# Side-chain preferences of a nanobody against a DUF1905 protein

A tryptophan on a β-strand, accompanied by loops bearing phenylalanine, proline and arginine, distinguished the binding site on the target, a DUF1905 domain-containing protein from an unclassified Modestobacter. All structures and binding outcomes described here were computed, and none came from an assay.

Target sequence: MTTTSQPVDAAFSCVIAKDGAFPTYLELPGSAEVLGTRRAVRVAGTLDGHPFAATLMPSGRGPHWLPLKKALCAQIGKSEAGAPVQVHLAERAG

Starting nanobody (VHH) sequence: DVQLVESGGGLVQPGGSLRLSCAASESIVRSDAMAWYRQGPGEQRELVAVIFINGATMYADSVKGRFTISRDNAKNMVYLLMSNLRPEDTAVYYCNRKNGGPWGQGTQVTVSS

Here is the predicted structure of the unmutated complex.
């Protein structure tokens, strides 16, 4: 099933998660309820005001994950575990 | 209660392969992201691999390209195929739901020449 991009106005206060050698990521608290789905969702918006687009990964009963690749960490100037990141979602597909 | 039973560990030479299995007592595998962790001697338990409910995977950089996480939702099983094993992979391996749940006893993997 394909869907077109839809506007959304959702904000999440996140912290960077890092577990040893595992790549960094954000958990978006309450995202399943806010987005109305536990499936993967393509989104666009900002991280600390910097534009991004990504697929939110479904963790099941928990919040969606946003993988933070090195380039994205560099863009927001943060990579340490526990660092706060403000996520704003402006668009979604799915 | 959810119970998780890890198996498939053993002694293997460097460069060898093993397939670990995780049997869940409930149908949680289809409904939760599942993960493998490991704990080496004197170390904290660390996340190794995650499989999300849509089938996407993420791996620790130290195992990427050598380990493969997979699952069989019908059998409530999660697997970790480990190849090109190194002494640094020696650890007790555990599976769990990424978002909580009890720990099983784990399965020992020892990579030794």
């Amino acid at each position: 099933m394909t869907t077109t991009s839809q506007p959304v106005d959702a904000a999440f206060s996140c912290v960077i998660a890092k577990d040893g050698a595992f790549p960094t990521y954000l958990e978006l608290p309450g995202s399943a309820e806010v987005l109305g789905t536990r499936r993967a969702v393509r989104v666009a918006g900002t991280l600390d005001g910097h534009p991004f687009a990504a697929t939110l990964m479904p963790s099941g009963r928990g919040p969606h994950w946003l993988p933070l690749k090195k380039a994205l960490c560099a863009q927001i100037g943060k990579s340490e575990a526990g660092a706060p990141v403000q996520v704003h979602l402006a668009e979604r597909a799915g | 209660d959810v119970q998780l039973v890890e198996s498939g560990g053993g002694l293997v030479q460097p460069g060898g392969s093993l397939r670990l299995s995780c049997a869940a007592s409930e149908s949680i595998v289809r409904s939760d992201a599942m993960a493998w962790y490991r704990q080496g001697p004197g170390e904290q338990r660390e996340l190794v691999a995650v499989i999300f409910i849509n089938g996407a995977t993420m791996y620790a950089d130290s195992v990427k390209g050598r380990f493969t996480i997979s699952r069989d939702n019908a059998k409530n099983m999660v697997y970790l195929l480990m190849s090109n094993l190194r002494p640094e992979d020696t650890a007790v391996y555990y599976c769990n739901r990424k978002n909580g749940g009890p720990w099983g006893q784990g399965t020992q993997v020892t990579v030794s020449s």

Numbering ran sequentially along each chain, without an antibody scheme. Each mutant was built from, and compared with, the best design so far, termed the template.

## 1. A33M

The binder's Ala33, in CDR1, lay against target Ser59, their backbones hydrogen-bonded. Adding A33M was predicted to tighten binding, and the mutant became the template. Methionine kept these contacts and reached target Trp65, probably burying more of its ring, while polar contacts elsewhere rearranged.

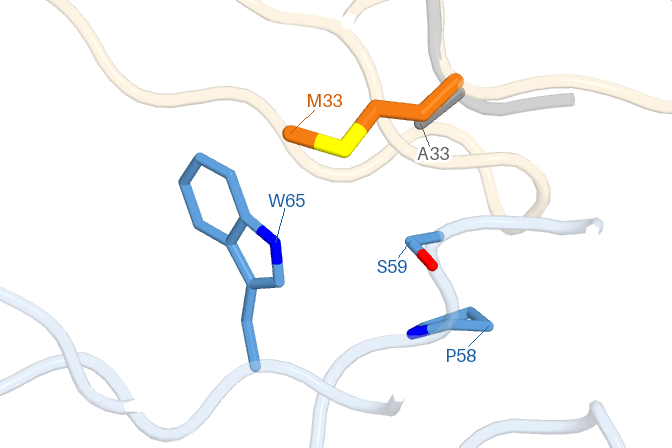
A33M, with the old side chain gray, the new one orange, and target Pro58, Ser59 and Trp65 blue. Each close-up shows one of several predicted models, with close polar atoms joined by dashes; a bond that most other predictions lack is treated as absent in the text.

## 2. S31Y + F52I + N54L

Binder Ser31 grazed target Gly60 and Arg61. In CDR2, Phe52 rested on target Met57, Pro58 and Trp65, and Asn54 on Pro58. With these mutations applied, contact was expected to weaken greatly. No reliable complex emerged, and no single mutation could be blamed.

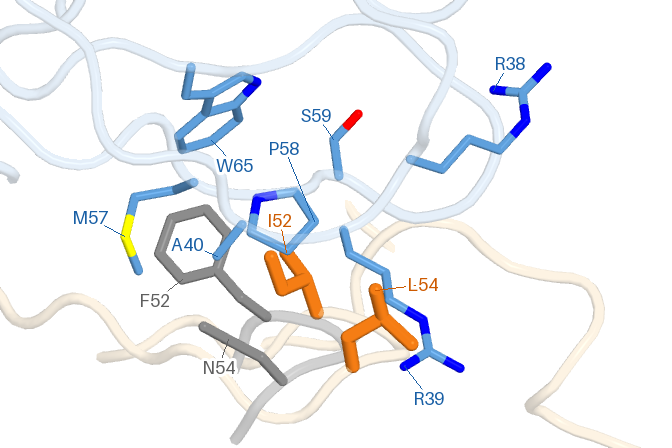
F52I + N54L near target Met57, Pro58 and Trp65.

## 3. F52Y

Here binder Phe52 alone changed, over target Met57, Pro58 and Trp65. Computationally, the F52Y mutant bound far less favorably than the template. It could not be placed with confidence; this nonpolar patch may have had no room or partner for a hydroxyl.

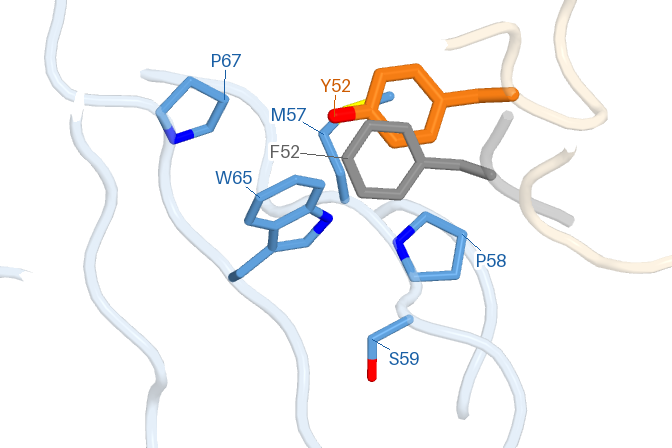
F52Y beside target Met57, Pro58 and Trp65.

## 4. S31R + D32S

Binder Asp32 formed a salt bridge with target Arg61, which Ser31 only brushed. Adding S31R + D32S was predicted to make binding much weaker. The bridge vanished, as did the backbone bond from binder Ile53 to target Pro58. Removing an acid while adding a base near Arg61 was plausibly unfavorable.

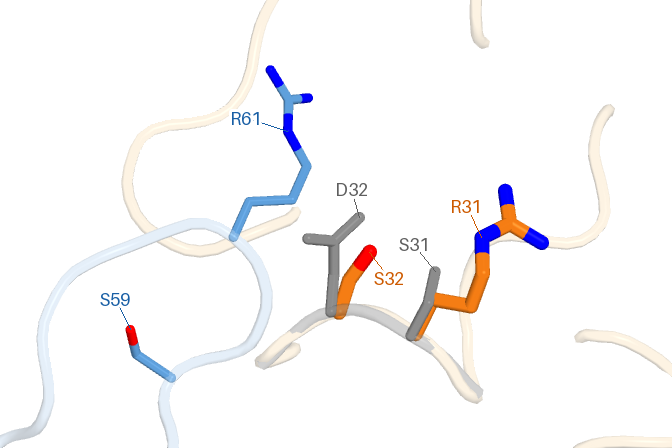
S31R + D32S with target Ser59 and Arg61.

## 5. D32N

This mutation neutralized binder Asp32, the partner of target Arg61, while preserving its shape. With D32N applied, contact was expected to weaken. Asparagine scarcely reached Arg61, suggesting that so small a side chain needed charge to hold it. A salt bridge between binder Lys98 and target Asp19 also disappeared.

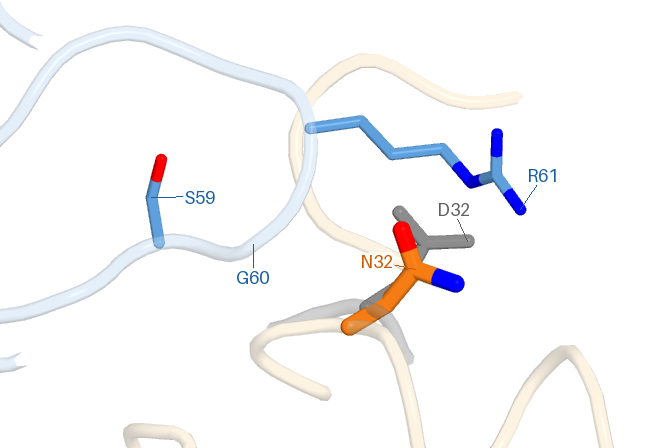
D32N beside target Ser59, Gly60 and Arg61.

## 6. M33Q + I53V

Binder Met33 touched target Ser59 and Trp65, while Ile53 touched target Pro58 and Gly60. Computationally, this mutant bound less favorably than the template. Glutamine kept methionine's contacts, but valine lost Gly60. Either added polarity beside Trp65 or reduced packing could have been responsible.

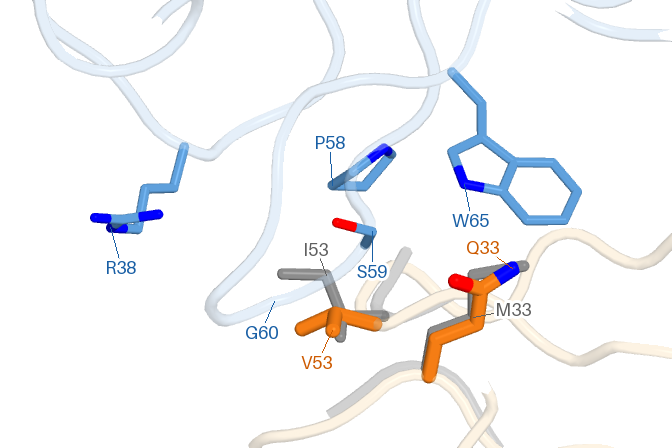
M33Q + I53V near target Pro58, Ser59, Gly60 and Trp65.

## 7. I53T

Besides its packing, binder Ile53 shared a backbone hydrogen bond with target Pro58. Adding I53T was predicted to tighten binding, and it was carried forward. Threonine, similarly branched, kept that bond and offered its hydroxyl to the Pro58 backbone, which apparently outweighed the lost packing.

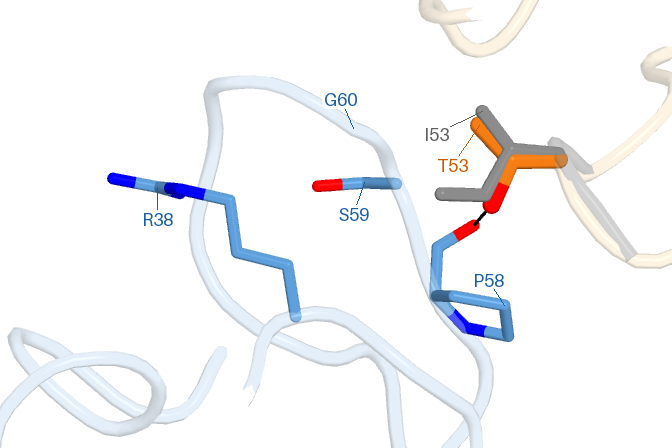
I53T beside target Pro58, Ser59 and Gly60.

## 8. V50F

Binder Val50, in CDR2, sat against target Phe22. With V50F applied, contact was expected to weaken sharply. Modelling gave no dependable arrangement, perhaps because the ring was too bulky for the space.

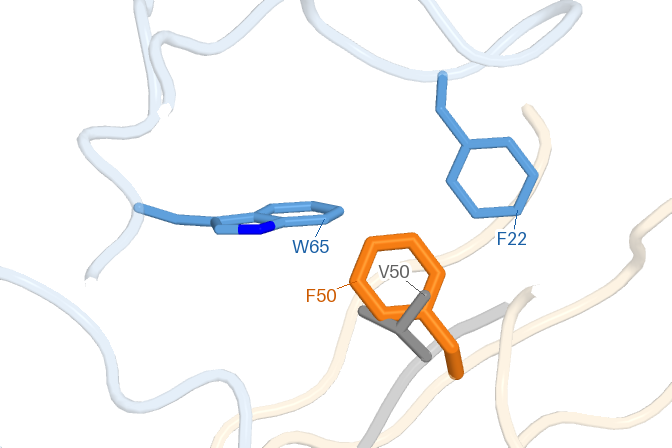
V50F with target Phe22 and Trp65.

## 9. D32F

Binder Asp32 still formed its salt bridge with target Arg61. Computationally, the D32F mutant bound comparably to the template, which was retained. Phenylalanine lay against Arg61, and binder Arg97 no longer sat near that like charge. Aromatic rings interact well with arginine, which may have compensated for the bridge.

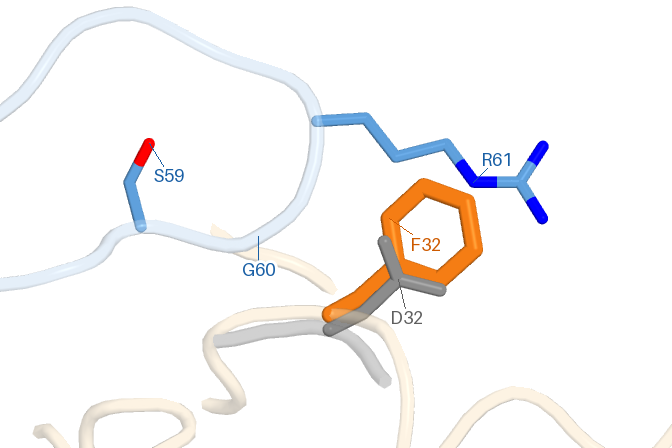
D32F beside target Ser59, Gly60 and Arg61.

## 10. V50M + Y59L

Binder Val50 contacted target Phe22, while binder Tyr59 skimmed Phe22 and Pro23. Adding V50M + Y59L was predicted to weaken binding greatly. Methionine also reached target Trp65 and leucine stayed peripheral, but binder Thr53 lost its backbone bond to target Pro58. Extra bulk at position 50 may have displaced CDR2, although the mutations were not separated.

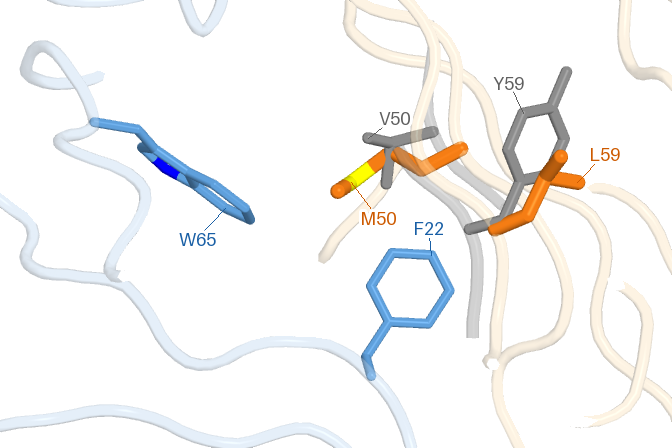
V50M + Y59L near target Phe22 and Trp65.

## 11. D32W + Y59S

Binder Asp32 paired with target Arg61, and binder Tyr59 lay at the interface's edge. With D32W + Y59S applied, contact was expected to strengthen, and this became the template. Tryptophan rested on Arg61, binder Ser31 gained a backbone bond to that arginine, and binder Arg97 was no longer close to it. The new serine made little contact, so the broad indole ring was the likelier, though unproven, cause.

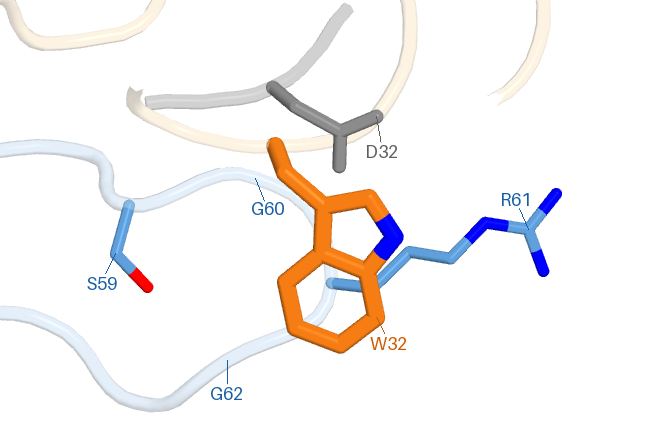
D32W beside target Gly60, Arg61 and Gly62.

## 12. T53D

Binder Thr53 bonded to the target's Pro58 backbone through its main chain and hydroxyl. Computationally, the T53D mutant bound far less favorably than the template. Aspartate kept the main-chain bond, but binder Ser31 and Met33 lost theirs. A carboxylate cannot donate a hydrogen bond to a carbonyl, and it probably pushed the target loop away.

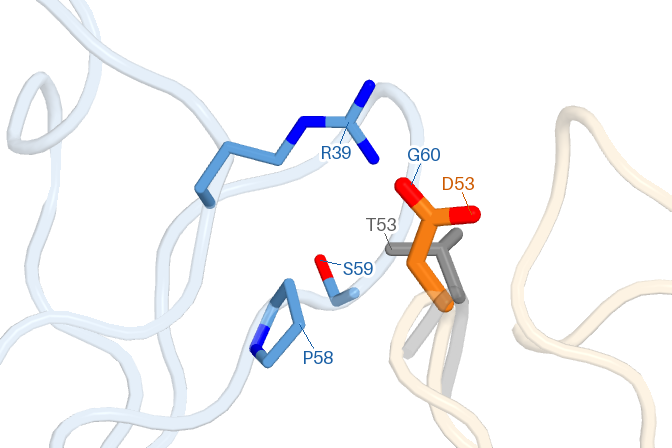
T53D near target Pro58, Ser59 and Gly60.

## 13. F52L + T53D + S59T

Binder Phe52 and Thr53 converged on target Pro58, while the binder's own Ser59 grazed target Phe22 and Pro23. Adding these mutations was predicted to make binding much weaker. No credible complex was obtained. T53D had been damaging alone, so the other mutations could not be judged.

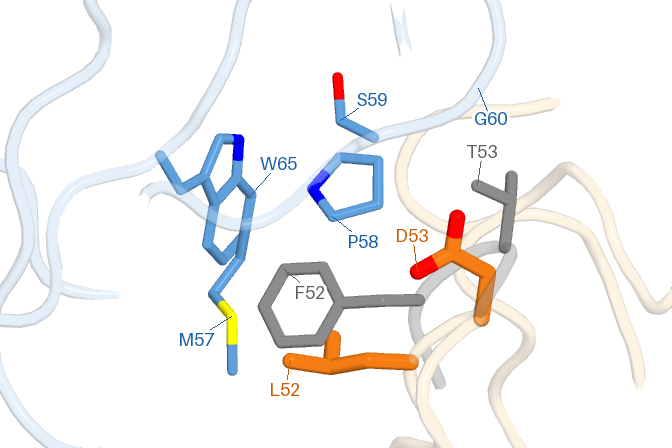
F52L + T53D with target Met57, Pro58 and Trp65.

## 14. T53R + S59N

Binder Thr53 lent its hydroxyl to target Pro58, and binder Ser59 was marginal. With T53R + S59N applied, contact was expected to weaken greatly. Arginine lay along target Pro58 and Gly60 without replacing the hydroxyl bond, and binder Val50 and Met58 parted from target Trp65. Asparagine remained marginal, making arginine the likelier cause.

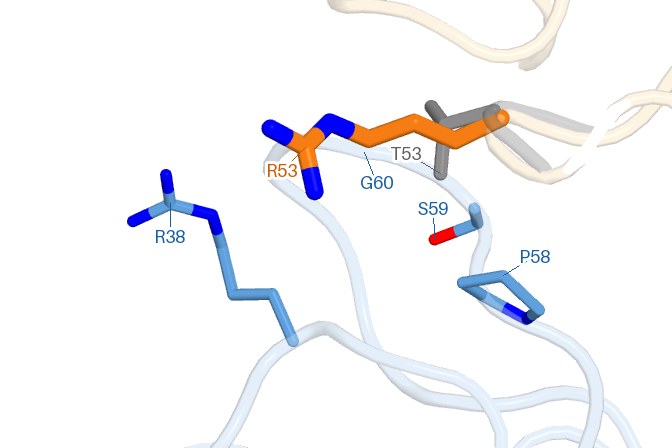
T53R near target Arg38, Pro58 and Gly60.

## 15. W32D + M33I

Binder Trp32 covered target Arg61, and Met33 met target Ser59 and Trp65. Computationally, this mutant bound far less favorably than the template. The salt bridge returned, but backbone bonds from binder positions 31, 33 and 53 disappeared. Aspartate had been tolerated earlier, so β-branched isoleucine may have compounded the loss of tryptophan by distorting CDR1.

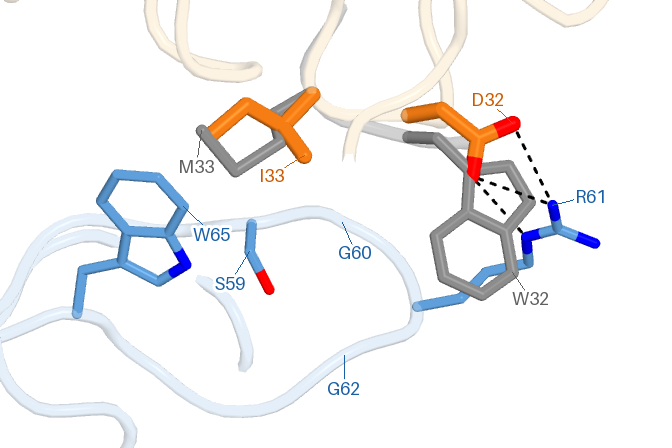
W32D + M33I with target Ser59, Arg61 and Trp65.

## 16. N54W

Binder Asn54 leaned on target Pro58. Adding N54W was predicted to weaken binding severely. No trustworthy structure was available to explain this, although crowding by the indole was plausible.

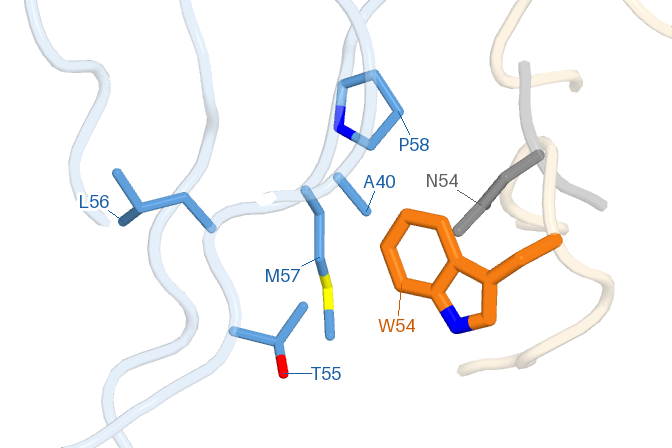
N54W near target Ala40, Met57 and Pro58.

## 17. S31N

Binder Ser31 touched target Arg61 and hydrogen-bonded to it. With S31N applied, contact was expected to persist essentially unchanged, and the template was kept. Asparagine reproduced these interactions, suggesting that either small polar residue sufficed.

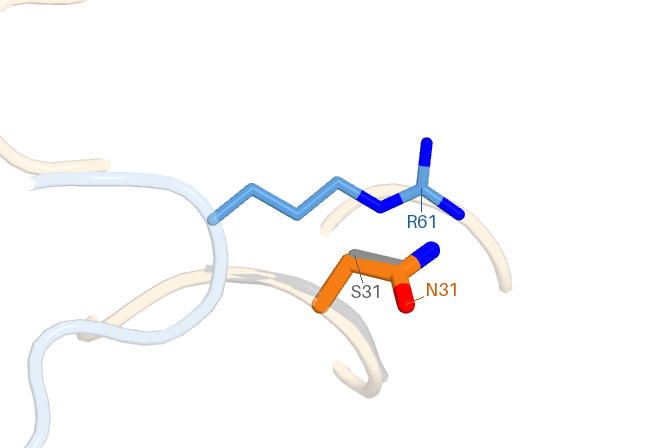
S31N beside target Arg61.

## 18. S31R + M33L + N99Y

Binder Ser31 engaged target Arg61, Met33 met target Ser59 and Trp65, and Asn99, in CDR3, hydrogen-bonded to target Glu27. Computationally, this mutant bound more favorably than the template and replaced it. Arginine gave up the bonds to Arg61, while leucine preserved methionine's contacts. Tyrosine hydrogen-bonded to target Glu27 and Trp65 and spread over Ser59, Gly62 and Pro63. Its wider footprint probably helped, but it was not tested alone.

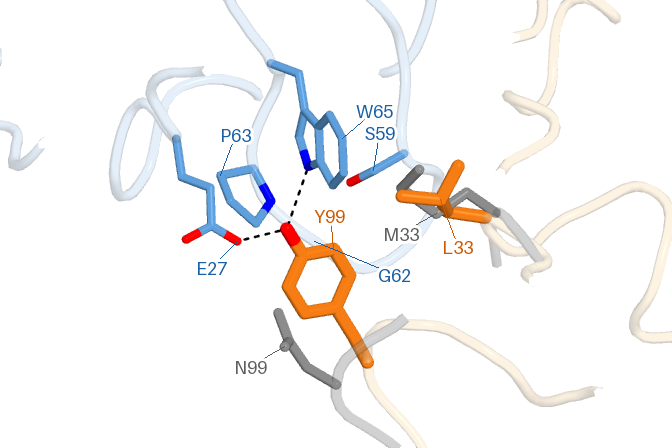
M33L + N99Y with target Glu27, Ser59, Pro63 and Trp65.

## The resulting design and the site's preferences

The best design carried S31R + D32W + A33L + I53T + Y59S + N99Y. It was predicted to bind far better than the starting nanobody, with a confidently modelled interface.

Final sequence: DVQLVESGGGLVQPGGSLRLSCAASESIVRRWLMAWYRQGPGEQRELVAVIFTNGATMSADSVKGRFTISRDNAKNMVYLLMSNLRPEDTAVYYCNRKYGGPWGQGTQVTVSS

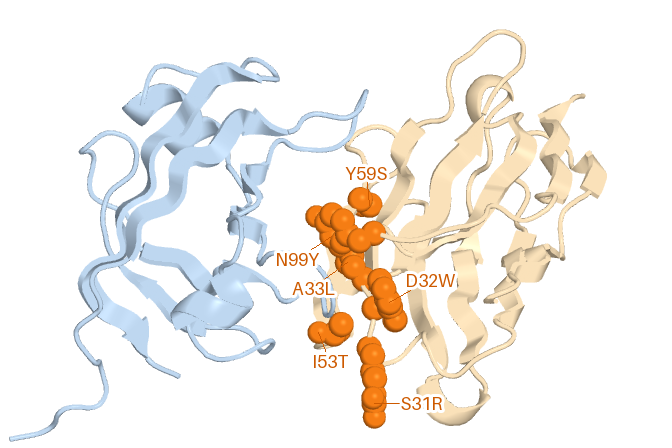
The final complex, with the target pale blue, the binder pale orange and the changed side chains as orange spheres.

The predictions favored a binder that held the target's Pro58–Arg61 loop by backbone hydrogen bonds from positions 33 and 53 while covering target Trp65 and Phe22. Binder position 32 needed to engage Arg61 through an acid or an aromatic ring, with tryptophan present in the best designs. Methionine or leucine suited position 33, phenylalanine 52, threonine 53, and probably tyrosine 99. Binder Val50 and the unvaried Leu47, Met58 and Ala60 supplied nonpolar contact around target Phe22.

The predictions disfavored small neutral residues at binder position 32, tyrosine at 52, charge at 53, and large rings at 50 or 54. A new side-chain contact did not rescue mutants that lost the backbone bond to target Pro58.